Researcher: The target is a viral tail assembly chaperone, with this sequence: MSNTDSILDTTKKLLGFESDYTAFDLDIITHINTVFSTLQSLGVGPEQGFMITDKESVWDEFTGLDMMNSVKSYMFMRVRLMFDPPTTSFHLESLKKMAEEIEFRLSVQAEEVNNTWLTTMPEISSHIMGSKE

The starting antibody Fv, numbered sequentially along each chain, is: VH: QVQLQQSGPGLVKPSGTLSLTCAVSGASISSDSLWSWVRQSPGRGLEWIGGIDSDGSIYYSPSLKSRVTMSVDQPKNQFSLHLTSVTAADTAVYYCARFEPLTGYWGQGTLVTVSS VL: DIQLTQSPSSLSVSVGDRVTITCRASQAIDLFLAWYQQKPGKAPKLLLYAVSFPQSGVPSRFSGSGSGTDFTLTISSLQPEDFATYYCQHIDKYIFFGGGTKVEIK

The predicted pose of the binder on its target:
Amino acid sequence: MSNTDSILDTTKKLLGFESDYTAFDLDIITHINTVFSTLQSLGVGPEQGFMITDKESVWDEFTGLDMMNSVKSYMFMRVRLMFDPPTTSFHLESLKKMAEEIEFRLSVQAEEVNNTWLTTMPEISSHIMGSKE
Amino acid sequence: QVQLQQSGPGLVKPSGTLSLTCAVSGASISSDSLWSWVRQSPGRGLEWIGGIDSDGSIYYSPSLKSRVTMSVDQPKNQFSLHLTSVTAADTAVYYCARFEPLTGYWGQGTLVTVSS
Amino acid sequence: DIQLTQSPSSLSVSVGDRVTITCRASQAIDLFLAWYQQKPGKAPKLLLYAVSFPQSGVPSRFSGSGSGTDFTLTISSLQPEDFATYYCQHIDKYIFFGGGTKVEIK
Repeated sequence: MSNTDSILDTTKKLLGFESDYTAFDLDIITHINTVFSTLQSLGVGPEQGFMITDKESVWDEFTGLDMMNSVKSYMFMRVRLMFDPPTTSFHLESLKKMAEEIEFRLSVQAEEVNNTWLTTMPEISSHIMGSKE
Repeated sequence: QVQLQQSGPGLVKPSGTLSLTCAVSGASISSDSLWSWVRQSPGRGLEWIGGIDSDGSIYYSPSLKSRVTMSVDQPKNQFSLHLTSVTAADTAVYYCARFEPLTGYWGQGTLVTVSS
Repeated sequence: DIQLTQSPSSLSVSVGDRVTITCRASQAIDLFLAWYQQKPGKAPKLLLYAVSFPQSGVPSRFSGSGSGTDFTLTISSLQPEDFATYYCQHIDKYIFFGGGTKVEIK
């Protein structure tokens, strides 16, 4: 999967929809944008937030961070839970737990990236981060 | 700590029934997990036989469905496997397992040999 | 009904080698694909879940990738403790395992 792929089409493919089947696009876009709002609160992606309105938005527009595969997996899992959750109890709980674990990993990775500025200023970073190390 | 302890005979005659039991400690079988039997033939890979979902539904592998029965003994916190009409092709190491999203618990394995 | 085909079925390799194991599904599957490691006489142990995410305690030399029908497990620099058999697994209504790939010392 390329980072120049459509965010909407990538998510639809994992949900089992072809690109030209558009009956649920508005619902799926709404869920995608809900997940982008959550990612913003985790510090993943643009600080001001990110939204899509159609299939033209591509993954490279969101972020160039190394965590892009985790973002794609997280997007699918959260959208699946909101749009078309699994019907067996084990599959549903597996999806929830995997999404929660990936969310945690994303939040940790986002803190490391966002704290790069602090680590290049040792005097400030040691003062600010002392209680958390 | 969740532990799975297997019991049952290691030798079964052709056309007989293979029967194994898995005793669970450290968790209730009614908890959110897929309680499964998996077998592994010598020199072959792993084969899922069937599983008990948390809502009590039982799913069997389509290839074995006609010969397999699984059951739960809630008071003893145990689940069991019965495979009928066995042949030499059913000789394998049998595992019970608790599948979870981010980990799995496996029994010790039982080699069951189908031989005259 | 989904078939998972692993290749190669076995590898003869040396410590330090890069190892690549492939799992191919008979039809497109979602991201519920896991990798297990099994050492002789032991039960299988979860290595990676959701294609690429390491289980707790799994060394960073293990990585996973893929989508659709083609999935890959990579060991970037094989260590002595990595000689084992590796299995892919997909979970849907049923559980499907690949045929396994035995990684053994050259």

Modeller: All structures and binding effects here are model predictions, so experiments might show something different.

Researcher: What does VH L34F/L102M do in the first round?

Modeller: It gives a poorer predicted binder. VH Phe34 in CDR-H1 still packs on target Phe90, and VH Met102 in CDR-H3 on target Glu101, so neither finds a new partner. Elsewhere, VL Tyr49 leaves target Met98 and the VL Pro54 backbone loses its hydrogen bond to target Arg105. Those losses may outweigh a new bond from VL Asp30 to target His91.

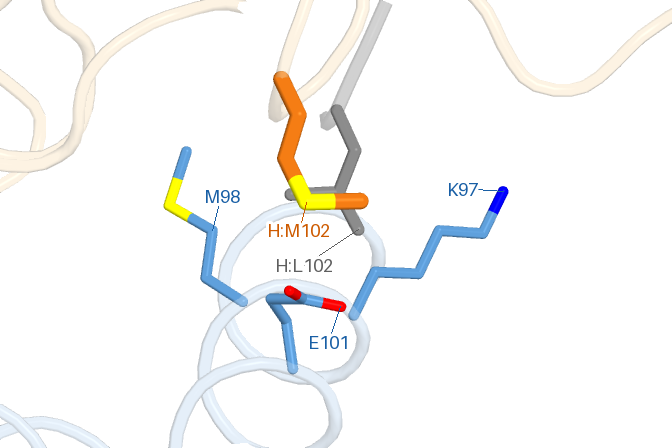
VH L102M near target Lys97, Met98 and Glu101, with the old side chain gray, the new one orange and target residues blue. Dashes in these pictures mark polar contacts in a single prediction; the text counts only contacts that most of the models share.

Researcher: And VH L34V with VL F53Y?

Modeller: The calculation disfavors it. VH Val34 stays on target Phe90. In CDR-L2, VL Tyr53 trades phenylalanine's packing on target Ser70 and Ser73 for a hydrogen bond to Ser70, while keeping Ile102 and Arg105. The bond may not repay the lost packing, though the smaller VH side chain could also be responsible.

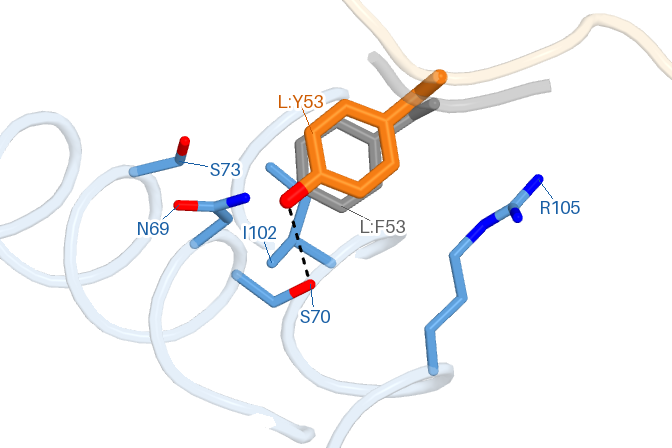
VL F53Y beside target Ser70, Ser73, Ile102 and Arg105.

Researcher: How does VH P101Y with VL F32T fare?

Modeller: The pair is predicted to be tolerated, with no real gain. VH Tyr101 keeps proline's contacts with target Ser94 and Lys97 and adds Met98. In CDR-L1, VL Thr32 holds target Leu95 and Met98 but no longer packs on His91. The changes may offset each other, and the parent stays.

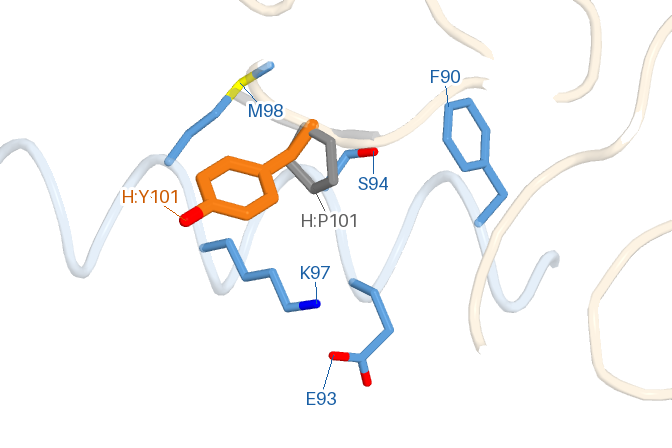
VH P101Y near target Ser94, Lys97 and Met98.

Researcher: What about VH D32Y with VL F32S?

Modeller: Predicted binding is about the same. VH Tyr32 still lies against target Glu93, without aspartate's like charge. VL Ser32 only grazes target His91, Leu95 and Met98, where phenylalanine packs, although VL Asp30 and Asp92 gain hydrogen bonds to His91. Relieved repulsion and new bonds may balance the lost packing, so neither mutation is kept.

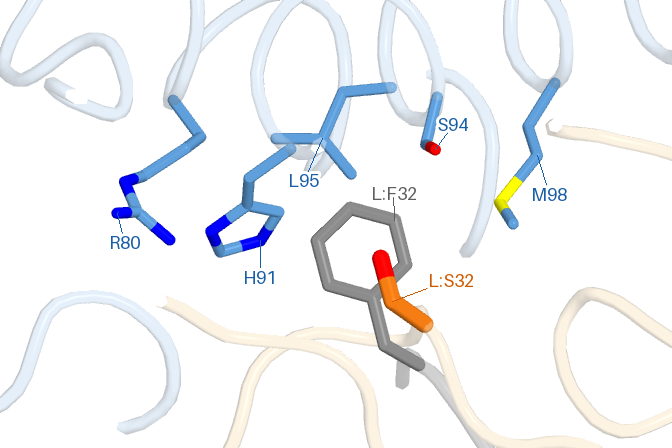
VL F32S facing target His91, Leu95 and Met98.

Researcher: Next comes VL Y49S/A50I.

Modeller: That is predicted to be severely damaging. VL Tyr49, a framework residue, packs on target Met98 and hydrogen-bonds to Arg105, whereas serine makes no lasting contact. VL Ile50 fills more space against target Met77 and Met98 than alanine, yet VH Phe99 comes off target Phe90. Losing the ring or adding bulk next door may shift the fit, but the two cannot be separated.

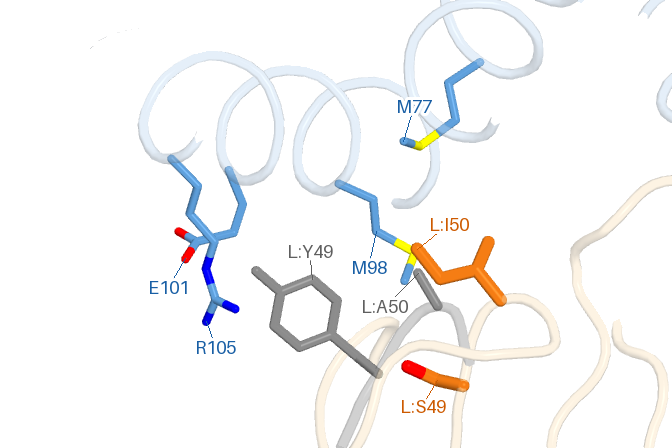
VL Y49S/A50I with target Met77, Met98, Glu101 and Arg105.

Researcher: What happens with VL F32V/I91V?

Modeller: The calculation favors it, and it becomes the parent. VL Val32 keeps target Leu95 and Met98 while releasing His91, and VL Val91 in CDR-L3 stays on target Phe90. VL Ala50 now packs on target Met98, and VL Tyr49 on Glu101. Smaller hydrophobic side chains may let the surfaces settle together, though neither valine can take the credit alone. The bond from VL Asp30 to target His91 appears again, but it also forms in poorer variants.

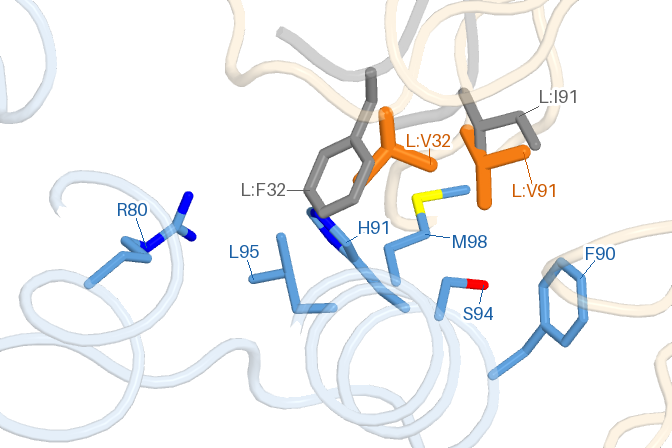
VL F32V/I91V near target Phe90, His91, Leu95 and Met98.

Researcher: From that parent, what does VH F99Y with VL V91R give?

Modeller: A far poorer predicted binder. Both positions still pack on target Phe90, but VH Asp55 loses a hydrogen bond to target Ser89, and VL Ala50 leaves Met98. The mutations bring a hydroxyl and a positive charge to a hydrophobic site, and burying such groups without partners is a plausible cost.

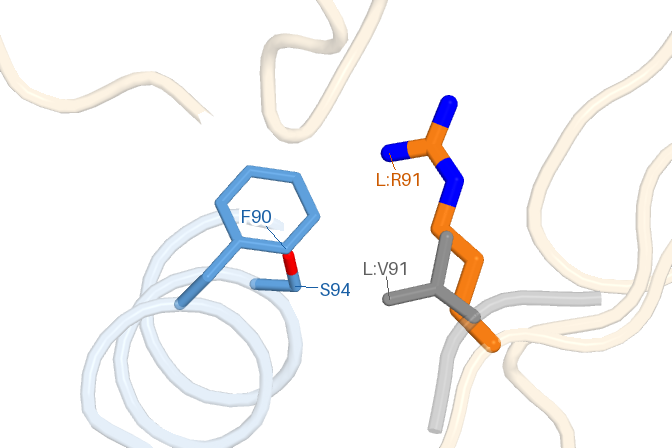
VL V91R beside target Phe90 and Ser94.

Researcher: And VL S52N/F53L?

Modeller: This is predicted to be advantageous, and both mutations carry forward. VL Asn52, like the serine, has no stable target contact. VL Leu53 keeps target Ile102 and Arg105 but gives up Ser70. VH Leu102 moves from target Glu101 to Lys97, and VL Tyr49 loses its contacts with target Glu101 and Arg105. These mostly subtractive changes do not explain the gain.

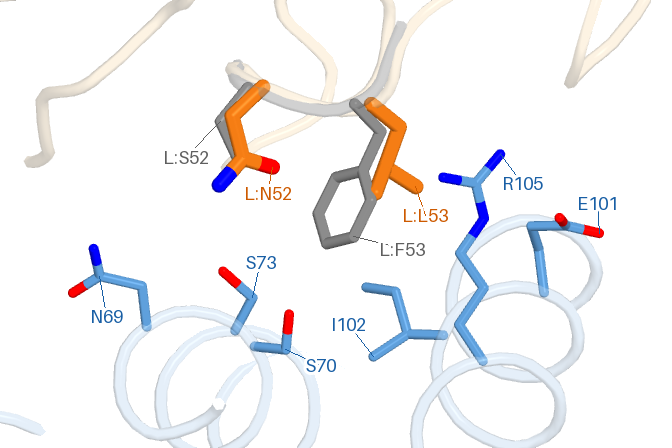
VL S52N/F53L near target Ser70, Ile102 and Arg105.

Researcher: What about VL D30Y alone?

Modeller: The calculation strongly disfavors it. VL Asp30 in CDR-L1 forms a salt bridge with target Arg80, hydrogen-bonds to His91 and packs on Phe76. Tyrosine merely rests against Arg80. As the only mutation, it suggests that this site wants a compact, negatively charged group.

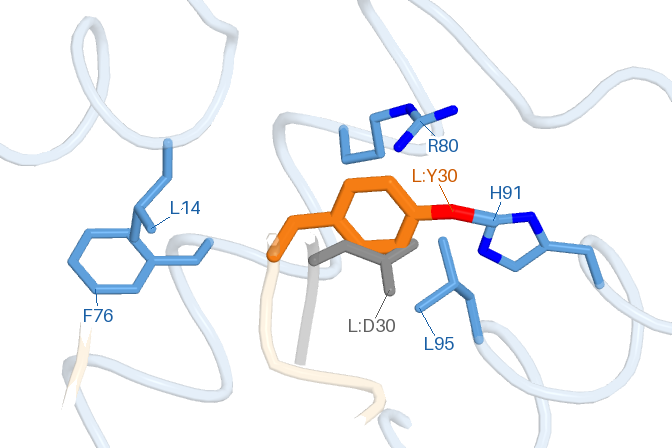
VL D30Y facing target Phe76, Arg80 and His91.

Researcher: How does the neighboring VL L31N do?

Modeller: It is a better predicted binder and becomes the parent. VL Leu31 packs on target Ser73, Phe76 and Met77, while asparagine contacts only Ser73 and hydrogen-bonds to it. Two more bonds appear, from VL Asn52 to target Ser70 and from the VL Gly66 backbone to target Asn69. VL Ala28 also reaches target Lys13. The small amide seems to let a polar network form, outweighing the lost hydrophobic contact.

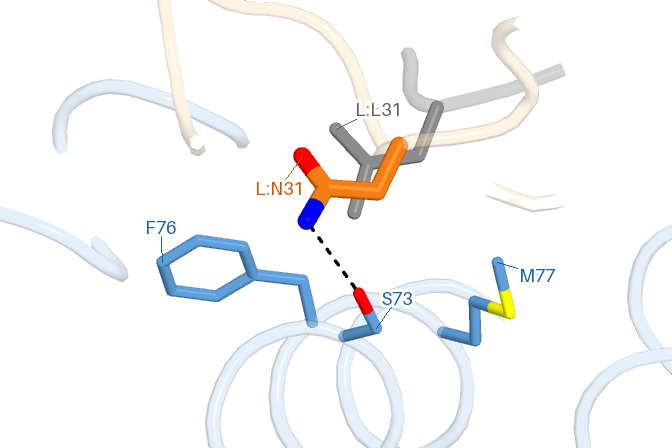
VL L31N beside target Ser73, Phe76 and Met77.

Researcher: What does VL D30T/A50N do?

Modeller: The predicted damage is large, and the complex has no reliable modelled arrangement, so new contacts cannot be described. In the parent, VL Asp30 engages target Arg80, His91 and Leu95, and VL Ala50 packs on Met98. Removing the charge could hurt, as it seems to with tyrosine, and so could placing an amide against methionine.

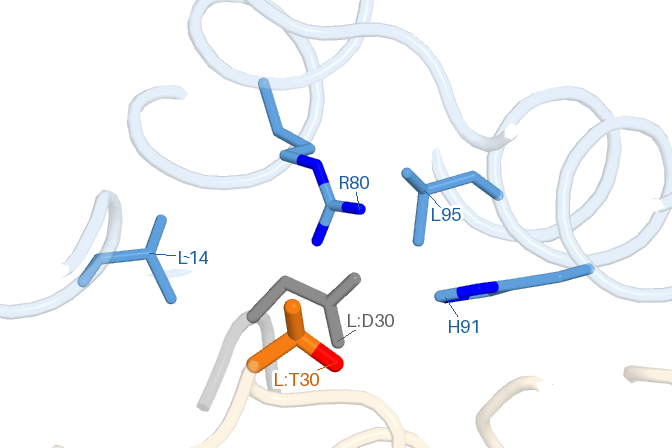
VL D30T with target Arg80, His91 and Leu95.

Researcher: And VH S31D/D32E?

Modeller: The calculation is essentially indifferent, so the parent stands. Neither CDR-H1 position holds a steady target contact in the parent. VH Asp31 still has none, while the longer VH Glu32 reaches target Glu93. Its added packing may be cancelled by repulsion between the two acids.

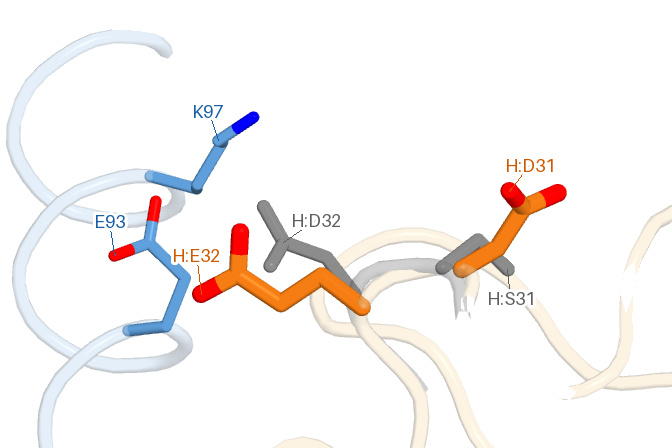
VH S31D/D32E near target Glu93 and Lys97.

Researcher: What comes of VH S30T with VL N52F?

Modeller: That pair is predicted to be damaging. VH position 30 stays clear of the target with either residue. VL Phe52 packs on target Ser70 and Ile102 but cannot make asparagine's hydrogen bond to Ser70, and the VL Gly66 bond to target Asn69 goes too. Disruption of the polar network by the ring is the likelier cause.

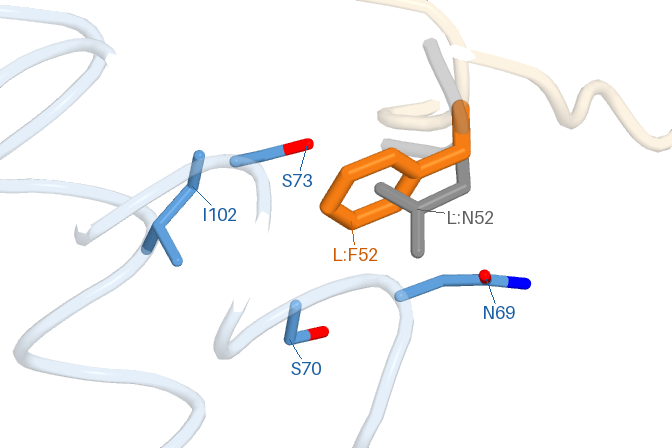
VL N52F against target Ser70 and Ile102.

Researcher: How about VH E100V with VL N31E?

Modeller: The result is a poorer predicted binder. VH position 100 only brushes target Phe90 either way. VL Glu31 keeps the hydrogen bond to target Ser73, but the contacts that arrive with Asn31, at target Lys13, Asn69 and Ser70, all disappear. Bonding to Ser73 is apparently not enough, and glutamate may be too long or too charged, though the VH mutation could contribute.

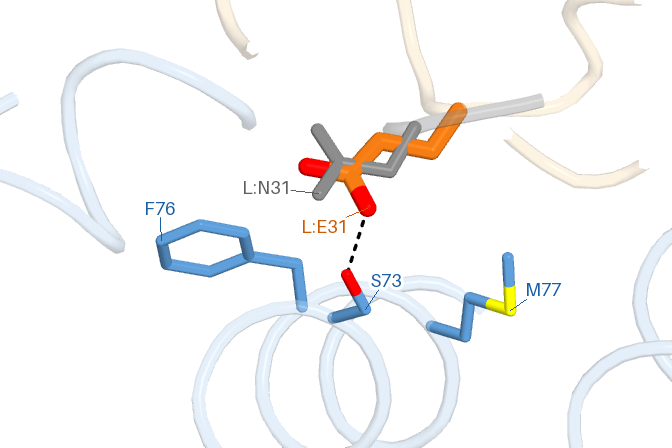
VL N31E near target Ser73, Phe76 and Met77.

Researcher: Which design is best overall?

Modeller: The one carrying VL L31N/F32V/S52N/F53L/I91V, with VH unchanged. It is a far better predicted binder than the start, with a confidently modelled interface. Its sequence is: VH: QVQLQQSGPGLVKPSGTLSLTCAVSGASISSDSLWSWVRQSPGRGLEWIGGIDSDGSIYYSPSLKSRVTMSVDQPKNQFSLHLTSVTAADTAVYYCARFEPLTGYWGQGTLVTVSS VL: DIQLTQSPSSLSVSVGDRVTITCRASQAIDNVLAWYQQKPGKAPKLLLYAVNLPQSGVPSRFSGSGSGTDFTLTISSLQPEDFATYYCQHVDKYIFFGGGTKVEIK

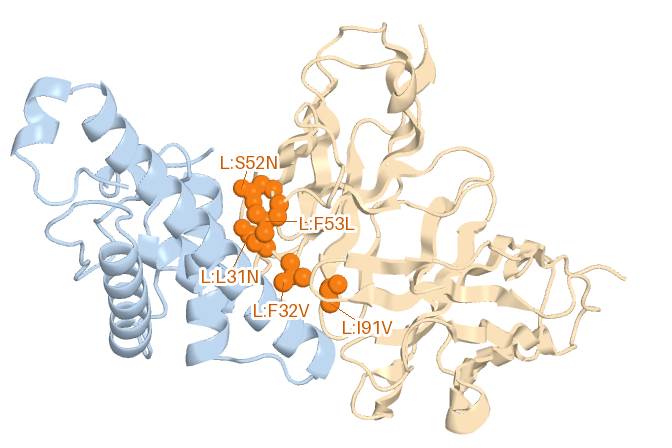
The whole final complex, with the target pale blue, the binder pale orange and side chains that differ from the start as orange spheres.

Researcher: So what does this target want from a binder?

Modeller: The predictions favor a hydrophobic surround for target Phe90, supplied by VH Leu34, Phe99 and Pro101 and VL Val91, with VH Asp53 bonding to the target backbone at Ser89 and Phe90. They favor compact nonpolar side chains against target Leu95 and Met98, as in VL Val32 and Ala50, and leucine at VL position 53 beside target Arg105.

On the polar side, they favor VL Asp30 facing target Arg80 and His91, and small neutral amides at VL positions 31 and 52 for target Ser73 and Ser70.

The calculation disfavors replacing that aspartate. Judging from paired mutations, it also disfavors adding charge or polarity around target Phe90, putting larger side chains into the polar network, and shrinking VL Tyr49 while enlarging VL Ala50. Extra packing alone does not ensure better predicted binding here, and every mutation retained at an existing contact makes the side chain smaller or more polar.